Editing a minibinder against a Cohnella YCII-related domain-containing protein

Target sequence: MADFIVELPVLDASKAEKHLKAHIEFLDRLRESGVVLANGRFADGSGGLVIYRGESRESVQELVERDPFVANGVRSYIIREWLAKWGAGPSAARDLSGH

Starting binder, 90 residues: MERLSAATLAKARKVLRALERRARRLEENGKFSPPERRLLELLTEFVETGEPPDFADSKEISEMFDAFVELAKDVPDVSVYEVMLLLFAF

Here is the predicted structure of the unmutated complex.
């Protein structure tokens, strides 16, 4: 298992309305399963970022291409393997809500 | 360094003004709903502070998204879509 930074720059914002709920649901399911460790949007409006955990770049790319925003041309994607070091503490940053 | 670019901020302010005009029309007809009022409050705060809304969960995101879509229904400005992504698309 390895970690991947997936940037999702905006490609065609005019398509967002039709696919936004499906995109949110897609990422919700993957966060619940632990496949997505975190996701969010850049504050400058340039796009979003998703942290995937997967066995290979190819397996992550297959999942990324199923993202409704990617599949429907709302966002493009850039995948980079990330050799992450995570923060210390009994409740790491990913457990901020009490999860 | 600015958290939002001047161009992004200008787009968000333009969208806010358009949604406020729509909201006034809805209020005149008794159709301005509590979720739509809450959405305008969130968008106003976002424009003023540059801080993204802190939604509690996906249910709140979906509710505020539906309110945004209703208020933006007849707004012809393509910036609506860019602001939609900025507010809701994590």
């Amino acid at each position: 298992m390895a970690d991947f930074i997936v940037e999702l720059p905006v490609l065609d914002a005019s398509k967002a309305e039709k696919h936004l709920k499906a995109h949110i649901e897609f990422l919700d399911r993957l966060r619940e399963s632990g496949v997505v460790l975190a996701n969010g949007r850049f504050a400058d409006g340039s796009g979003g970022l998703v942290i995937y955990r997967g066995e290979s770049r190819e397996s992550v790319q297959e999942l990324v291409e199923r993202d409704p925003f990617v599949a429907n041309g709302v966002r493009s994607y850039i995948i980079r393997e990330w050799l992450a070091k995570w923060g210390a503490g009994p409740s790491a940053a990913r457990d901020l809500s009490g999860h | 360094m600015e958290r939002l670019s001047a161009a992004t901020l200008a787009k968000a302010r333009k969208v806010l003004r358009a949604l406020e005009r729509r909201a006034r029309r809805l209020e005149e007809n008794g159709k301005f709903s509590p979720p739509e009022r809450r959405l305008l409050e969130l968008l106003t705060e976002f424009v003023e502070t540059g801080e993204p809304p802190d939604f509690a969960d996906s249910k709140e995101i979906s509710e505020m998204f539906d309110a945004f879509v209703e208020l933006a229904k007849d707004v012809p400005d393509v910036s609506v879509y860019e602001v939609m992504l900025l507010l809701f698309a994590f």

The site on this YCII-related protein includes a helical face running from A13 to R31, the helical residue F69, a strand from N39 to R41, and loop residues V10, A43 to G45, V74 and R75. The binder meets it mainly with helices 3 and 4 and its C-terminal tail.

All structures and binding effects described here come from computation, not from measurement. Each design is made from the best one so far, called the parent, and compared with it. Edits carry forward only where stated, and edited positions always belong to the binder.

1. What follows from S to E at position 58, in helix 3? Prediction: The edit is expected to hurt. S58 hydrogen-bonds to target D28, whereas the edited binder cannot be placed reliably. A likely reason is that glutamate sets a longer, negatively charged side chain beside an aspartate, turning a polar match into repulsion.

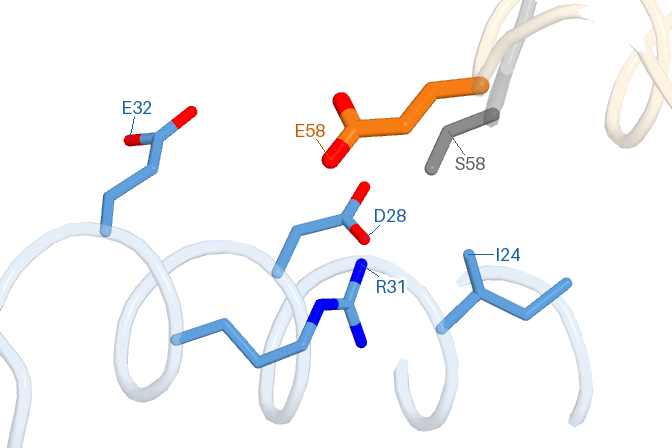
S to E at position 58, overlaid on the parent's pose near target I24, D28, R31 and E32, with the old side chain gray, the new one orange and target residues blue. Throughout, dashed lines are the polar contacts of just the one model drawn; the text follows the consensus of the predictions, so the two can differ.

2. How does V to I at position 69, in helix 3, fare? Prediction: Predicted affinity is about the same. Both side chains rest against target E17, so the extra carbon appears to fit without finding a new partner. Elsewhere, binder F90 loses contact with target G40. The parent stays.

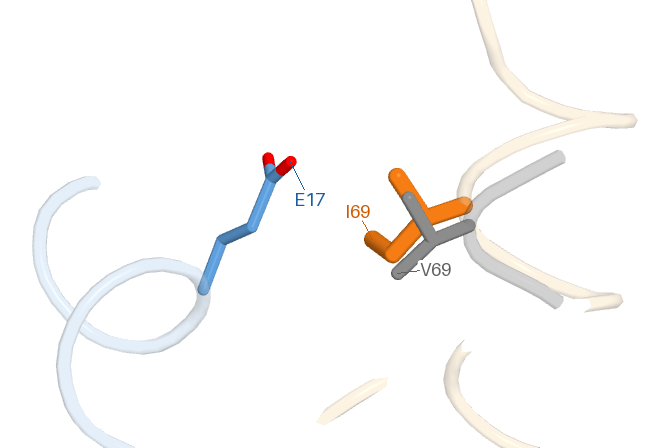
V to I at position 69, beside target E17.

3. What happens with F to T at position 65, in helix 3, and E to Q at position 82, in helix 4? Prediction: The predicted effect is strongly negative. In the parent, F65 lies across target E17, L20 and K21, while E82 only grazes target A13. The new design has no dependable binding mode. Losing the broad, nonpolar ring is the more plausible cause, although this pair does not separate the edits.

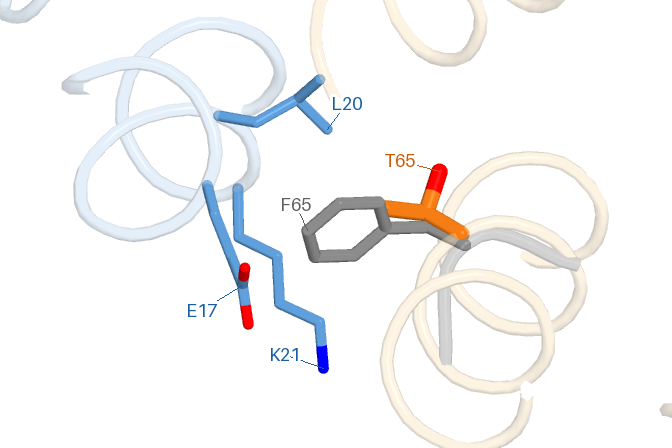
F to T at position 65, overlaid on the parent's pose with target E17, L20 and K21.

4. What comes of I to R at position 61, in helix 3, with L to A at position 85, in helix 4? Prediction: The modelled interface deteriorates sharply. I61 normally sits against target I24, and L85 fills a nonpolar patch formed by target V10, A13, A16 and F69. With both changed, the binder's placement is uncertain. Arginine brings charge to a hydrophobic contact and alanine leaves space unfilled, so either could be responsible.

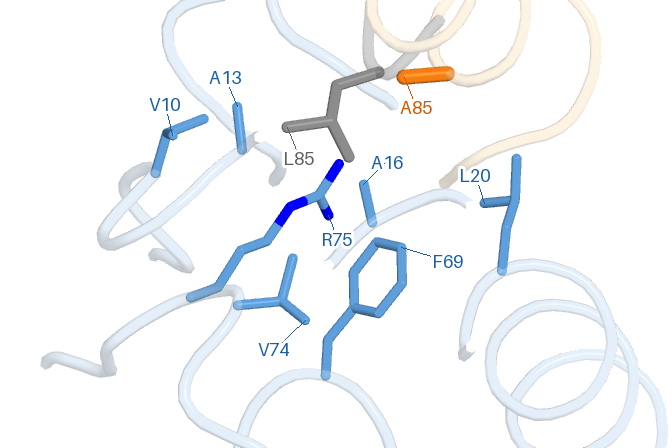
L to A at position 85, among target V10, A13, A16, L20, F69, V74 and R75.

5. What is the effect of R to I at position 3 and P to A at position 53, both in loops? Prediction: Predicted affinity is much lower. R3 only skims target A43 and D44, and P53 skims target R41, yet the edited binder finds no convincing pose. Such faint contacts do not explain the result. Loss of proline's rigidity, or of a positive charge near target D44, may contribute.

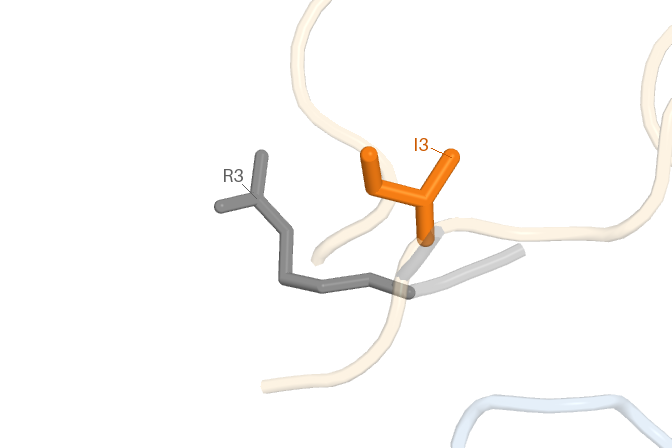
R to I at position 3, overlaid on the parent's pose, with no target residue near enough to draw.

6. How does the binder respond to M to N at position 84, in helix 4? Prediction: This edit is expected to hurt greatly. M84 leans on target E17, and with asparagine the complex is no longer modelled with confidence. Methionine's long, nonpolar chain can cover the carbon portion of a glutamate. Asparagine is shorter, polar and less favorable in a helix, which may weaken both the contact and its support.

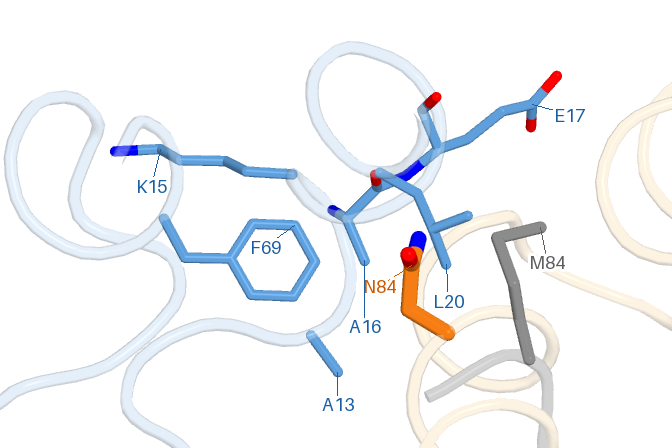
M to N at position 84, overlaid on the parent's pose near target A13, A16, E17, L20 and F69.

7. What results from P to E at loop position 52 and D to S at position 66, in helix 3? Prediction: The predicted effect is large and negative. The parent's P52 lightly touches target R41, and its D66 forms a salt bridge with target K21. No trustworthy pose emerges after the edits. Serine cannot supply the charge pairing, and glutamate may loosen the loop, but their shares are unknown.

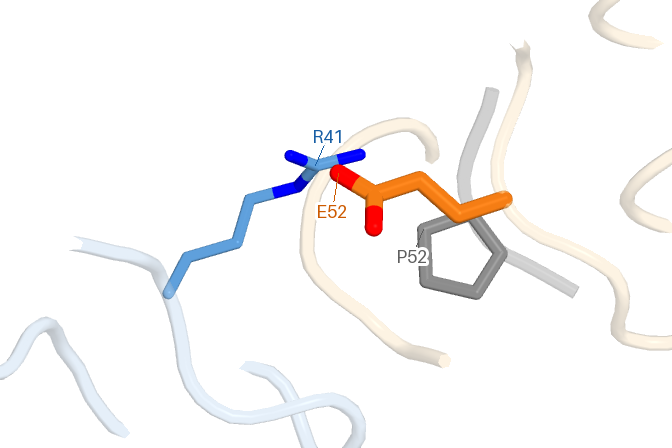
P to E at position 52, overlaid on the parent's pose beside target R41.

8. What does F to Q at position 90, the end of the tail, do? Prediction: Predicted affinity is much higher. F90 presses against target G40 and R41 and makes a backbone hydrogen bond with target H23. Q90 instead makes light contacts in the same area, including target H23, N39, R41 and R75, while binder L86 loses contact with target G45. These contacts do not readily explain the gain, though a flexible amide may suit this partly polar spot better than a bulky ring. This design becomes the parent.

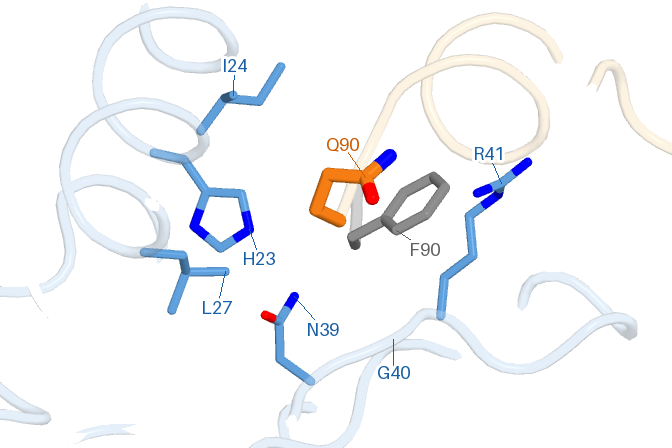
F to Q at position 90, among target H23, I24, L27, N39, G40 and R41.

9. What about S to G at position 62, in helix 3, with L to I at position 85? Prediction: The modelled interface deteriorates greatly. Serine and glycine both just brush target K21. I85 still meets target A13 and A16 but gives up leucine's contacts with target V10 and F69. Branching closer to the backbone probably limits its reach, and glycine may also destabilize helix 3.

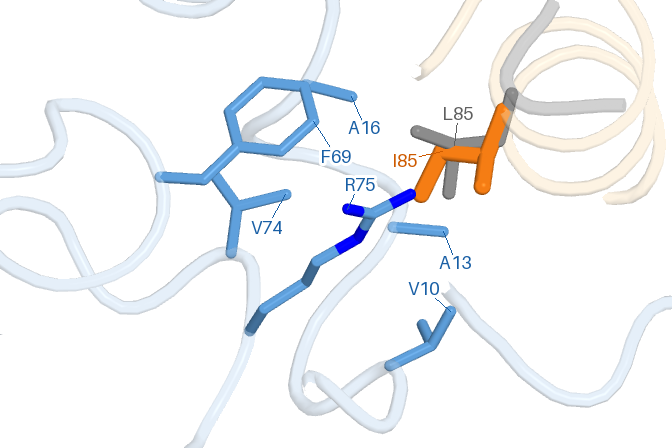
L to I at position 85, among target V10, A13, A16, F69, V74 and R75.

10. How do F to Y at position 65 and M to R at position 84 fare together? Prediction: They are expected to hurt badly. The parent's F65 covers target E17, L20 and K21, with M84 also against target E17; the new design cannot be positioned with confidence. Arginine might seem a natural partner for that glutamate, but both edits add polar groups where nonpolar packing may matter more. Neither can be blamed individually.

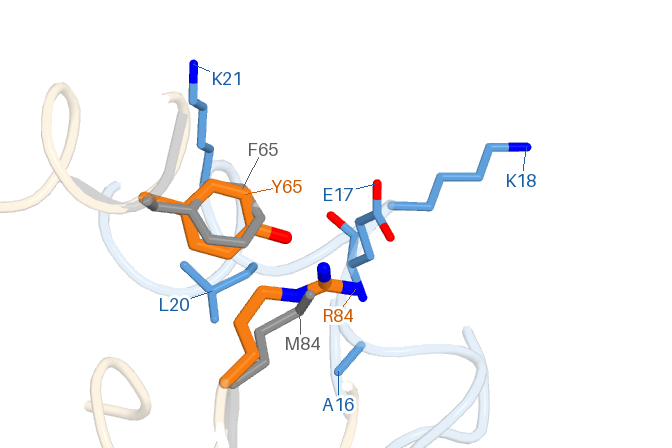
F to Y at position 65 and M to R at position 84, overlaid on the parent's pose near target A16, E17, K18, L20 and K21.

11. What follows from S to I at position 62 and A to G at position 89, in the tail? Prediction: The modelled interface improves greatly. Where S62 only grazes target K21, I62 settles against both K21 and I24 of the target. G89 trades alanine's contact with target F69 for faint ones with target L20, R41 and R75, and binder L85 now also reaches target V74. Added hydrophobic coverage and a more flexible tail could each contribute. Both edits pass into the new parent, alongside Q90.

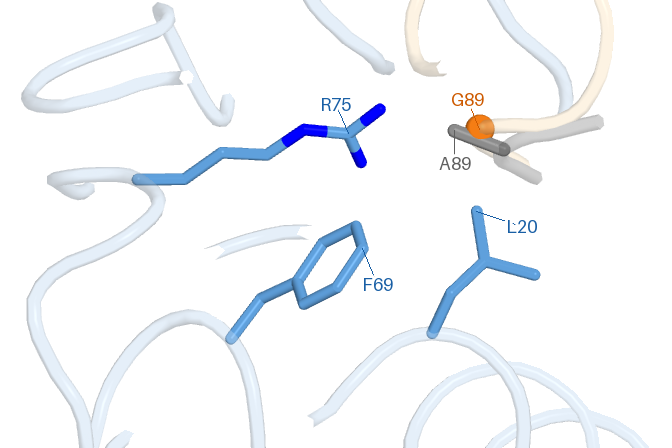
A to G at position 89, near target L20, F69 and R75.

12. What happens with F to G at position 65? Prediction: Predicted affinity is far lower. Phenylalanine spans target E17, L20 and K21, but glycine retains only a trace of contact with L20. This single edit shows that the position matters in its own right, probably because the ring covers nonpolar surface and because glycine supports a helix poorly.

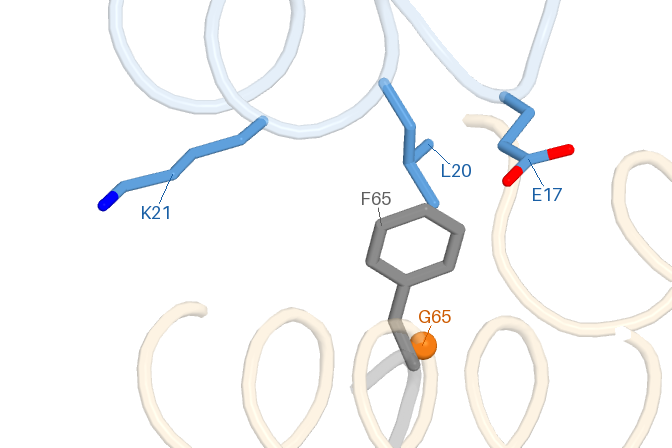
F to G at position 65, facing target E17, L20 and K21.

13. How does P to I at position 52 compare with the parent? Prediction: The predicted effect is roughly neutral. In this parent P52 rests on target A43, and isoleucine does the same, while binder L86 regains contact with target G45. Another nonpolar residue seems able to stand in for proline here. The edit is not kept.

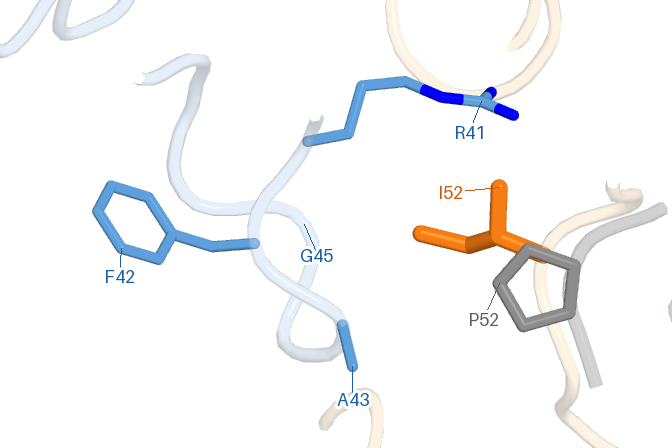
P to I at position 52, near target R41, F42, A43 and G45.

14. What comes of P to T at loop position 76 and Y to L at position 81, in helix 4? Prediction: The pair is expected to hurt. Neither residue at 76 has a lasting contact with the target. Y81 lies against target A13 and S14, whereas L81 keeps only S14. Binder L85 loses target V74, and new contacts from binder M84 to target A16 and binder L86 to target G45 apparently do not compensate.

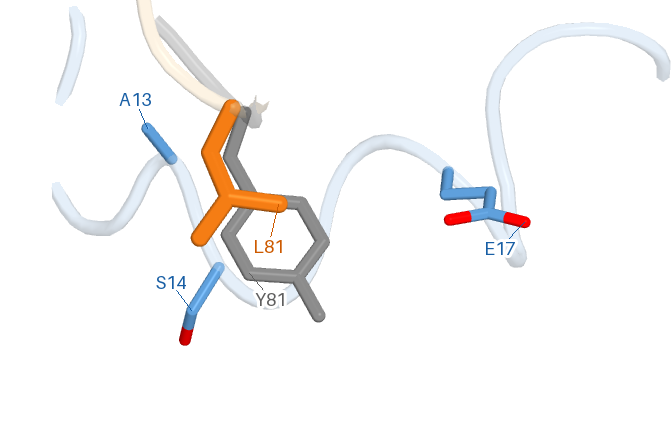
Y to L at position 81, from the paired edit, beside target A13, S14 and E17.

15. What does Y to L at position 81 do alone? Prediction: The predicted effect is negative. Position 81 again loses target A13, binder L85 loses target V74, and binder M84 gains target A16. The leucine is therefore enough to produce a setback without the edit at 76, perhaps by altering how helix 4 sits.

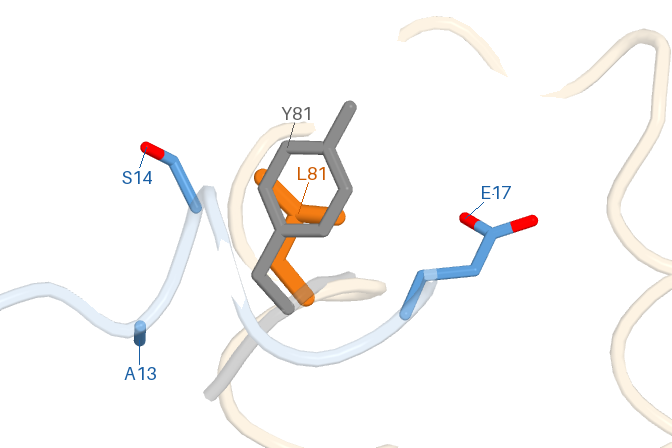
Y to L at position 81, as a single edit, beside target A13, S14 and E17.

16. What results from D to E at position 66 and Y to S at position 81? Prediction: Predicted affinity is essentially unchanged. The salt bridge to target K21 fades to a slight touch, and binder F65 also loses that lysine. S81 keeps target A13 but not S14. Unless the edits offset each other, neither the salt bridge nor the aromatic ring is essential. Leucine's problem at 81 may thus be its shape or the lost A13 contact. The parent is retained.

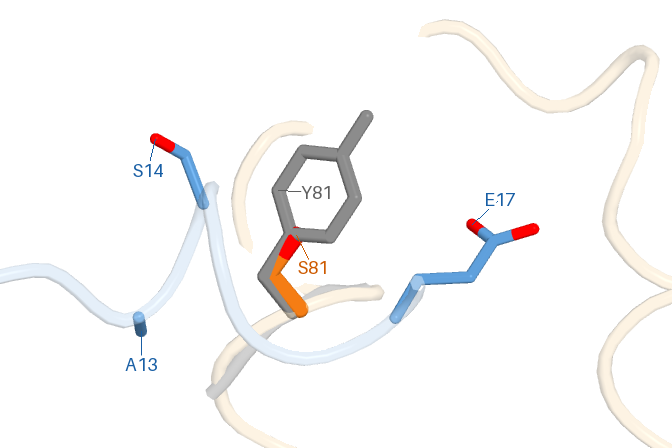
Y to S at position 81, beside target A13, S14 and E17.

17. What is the effect of F to Y at loop position 55 and F to M at position 88, in helix 4? Prediction: The modelled interface deteriorates markedly. Y55 loses phenylalanine's faint contact with target R41, while M88 still meets target L20 as F88 does. Binder M84 and L86 gain contacts, but binder P52 loses target A43, binder P53 loses its backbone hydrogen bond to target R41, and binder L85 loses target V10. The loop and helix 4 appear to shift, and either edit could be the cause.

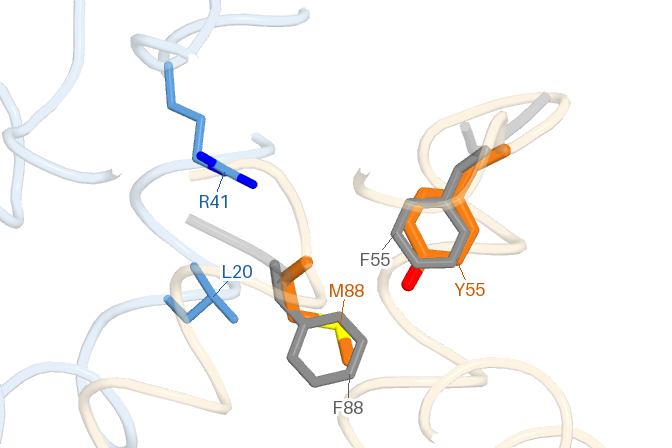
F to M at position 88 and F to Y at position 55, with target L20 and R41.

18. How does L to R at position 87, in helix 4, fare? Prediction: It is expected to hurt severely. L87 makes a backbone hydrogen bond with target R41, and the edited binder has no reliable placement. Arginine has the same backbone atoms, so the side chain is presumably at fault, either by repelling target R41 or by disturbing the packing that positions this backbone.

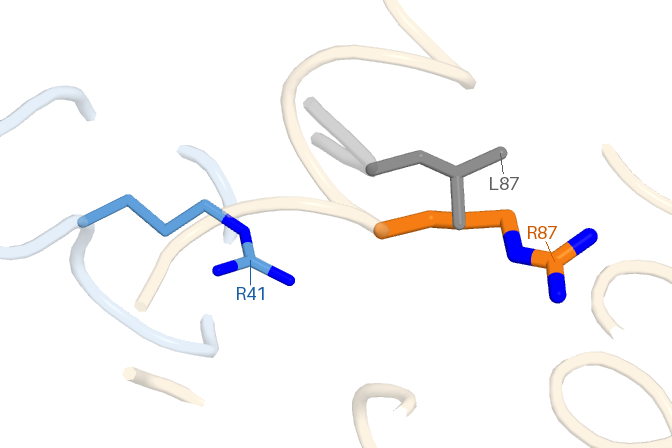
L to R at position 87, overlaid on the parent's pose beside target R41.

19. What happens with M to F at position 84 and L to M at position 85? Prediction: Predicted affinity is lower. F84 adds target A16 and L20 to the existing contact with target E17. M85, however, keeps only target A13, surrendering V10, A16, F69 and V74. Binder I62 also loses target I24, while binder L86 gains target G45. The losses around 85 plausibly outweigh the broader contact at 84, though neither edit is tested alone.

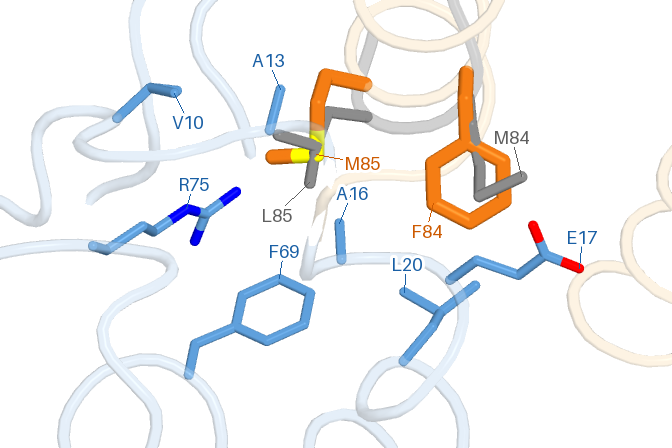
L to M at position 85 and M to F at position 84, among target V10, A13, A16, E17, L20, F69 and R75.

The best design overall is design 11, which carries S to I at position 62, A to G at position 89 and F to Q at position 90. Its predicted affinity is far higher than the starting binder's, and its interface is modelled with confidence. In the final model, Q90 makes backbone hydrogen bonds with target H23 and R75.

Final binder: MERLSAATLAKARKVLRALERRARRLEENGKFSPPERRLLELLTEFVETGEPPDFADSKEIIEMFDAFVELAKDVPDVSVYEVMLLLFGQ

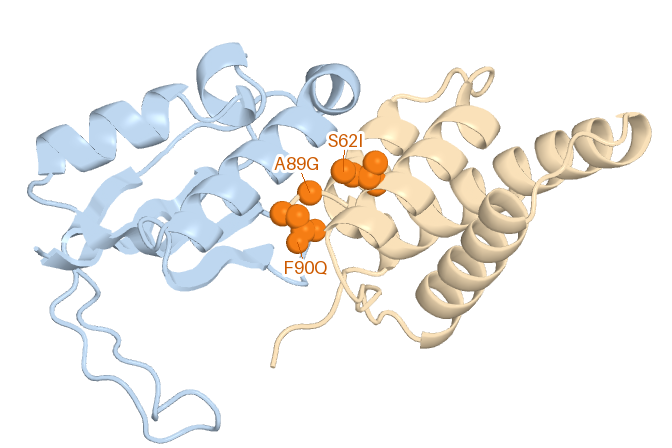
The whole final complex, with the target pale blue, the binder pale orange and side chains that differ from the start shown as orange spheres.

For this target, the predictions favor nonpolar coverage of the helical face. Binder helix 3 supplies F65 across target E17, L20 and K21, with I61 and I62 at target I24. Helix 4 supplies M84 against target E17, F88 against target L20, and L85 in the patch formed by target V10, A13, A16, F69 and V74. Support is most direct for F65 and M84, where single edits are tested. Every replacement of L85 fares worse, but always alongside another edit.

Around the rim, the predictions favor a small hydrogen-bonding residue at binder position 58 opposite target D28, and preserved backbone hydrogen bonds from binder P53, L86 and L87 to target R41. They favor glutamine over phenylalanine at 90, and glycine at 89 when paired with I62. Binder positions 52, 66, 69 and 81 allow some variation. The changes to avoid are a negative charge at 58, a positive charge at 87, leucine at 81, and small or polar replacements at 65 and 84.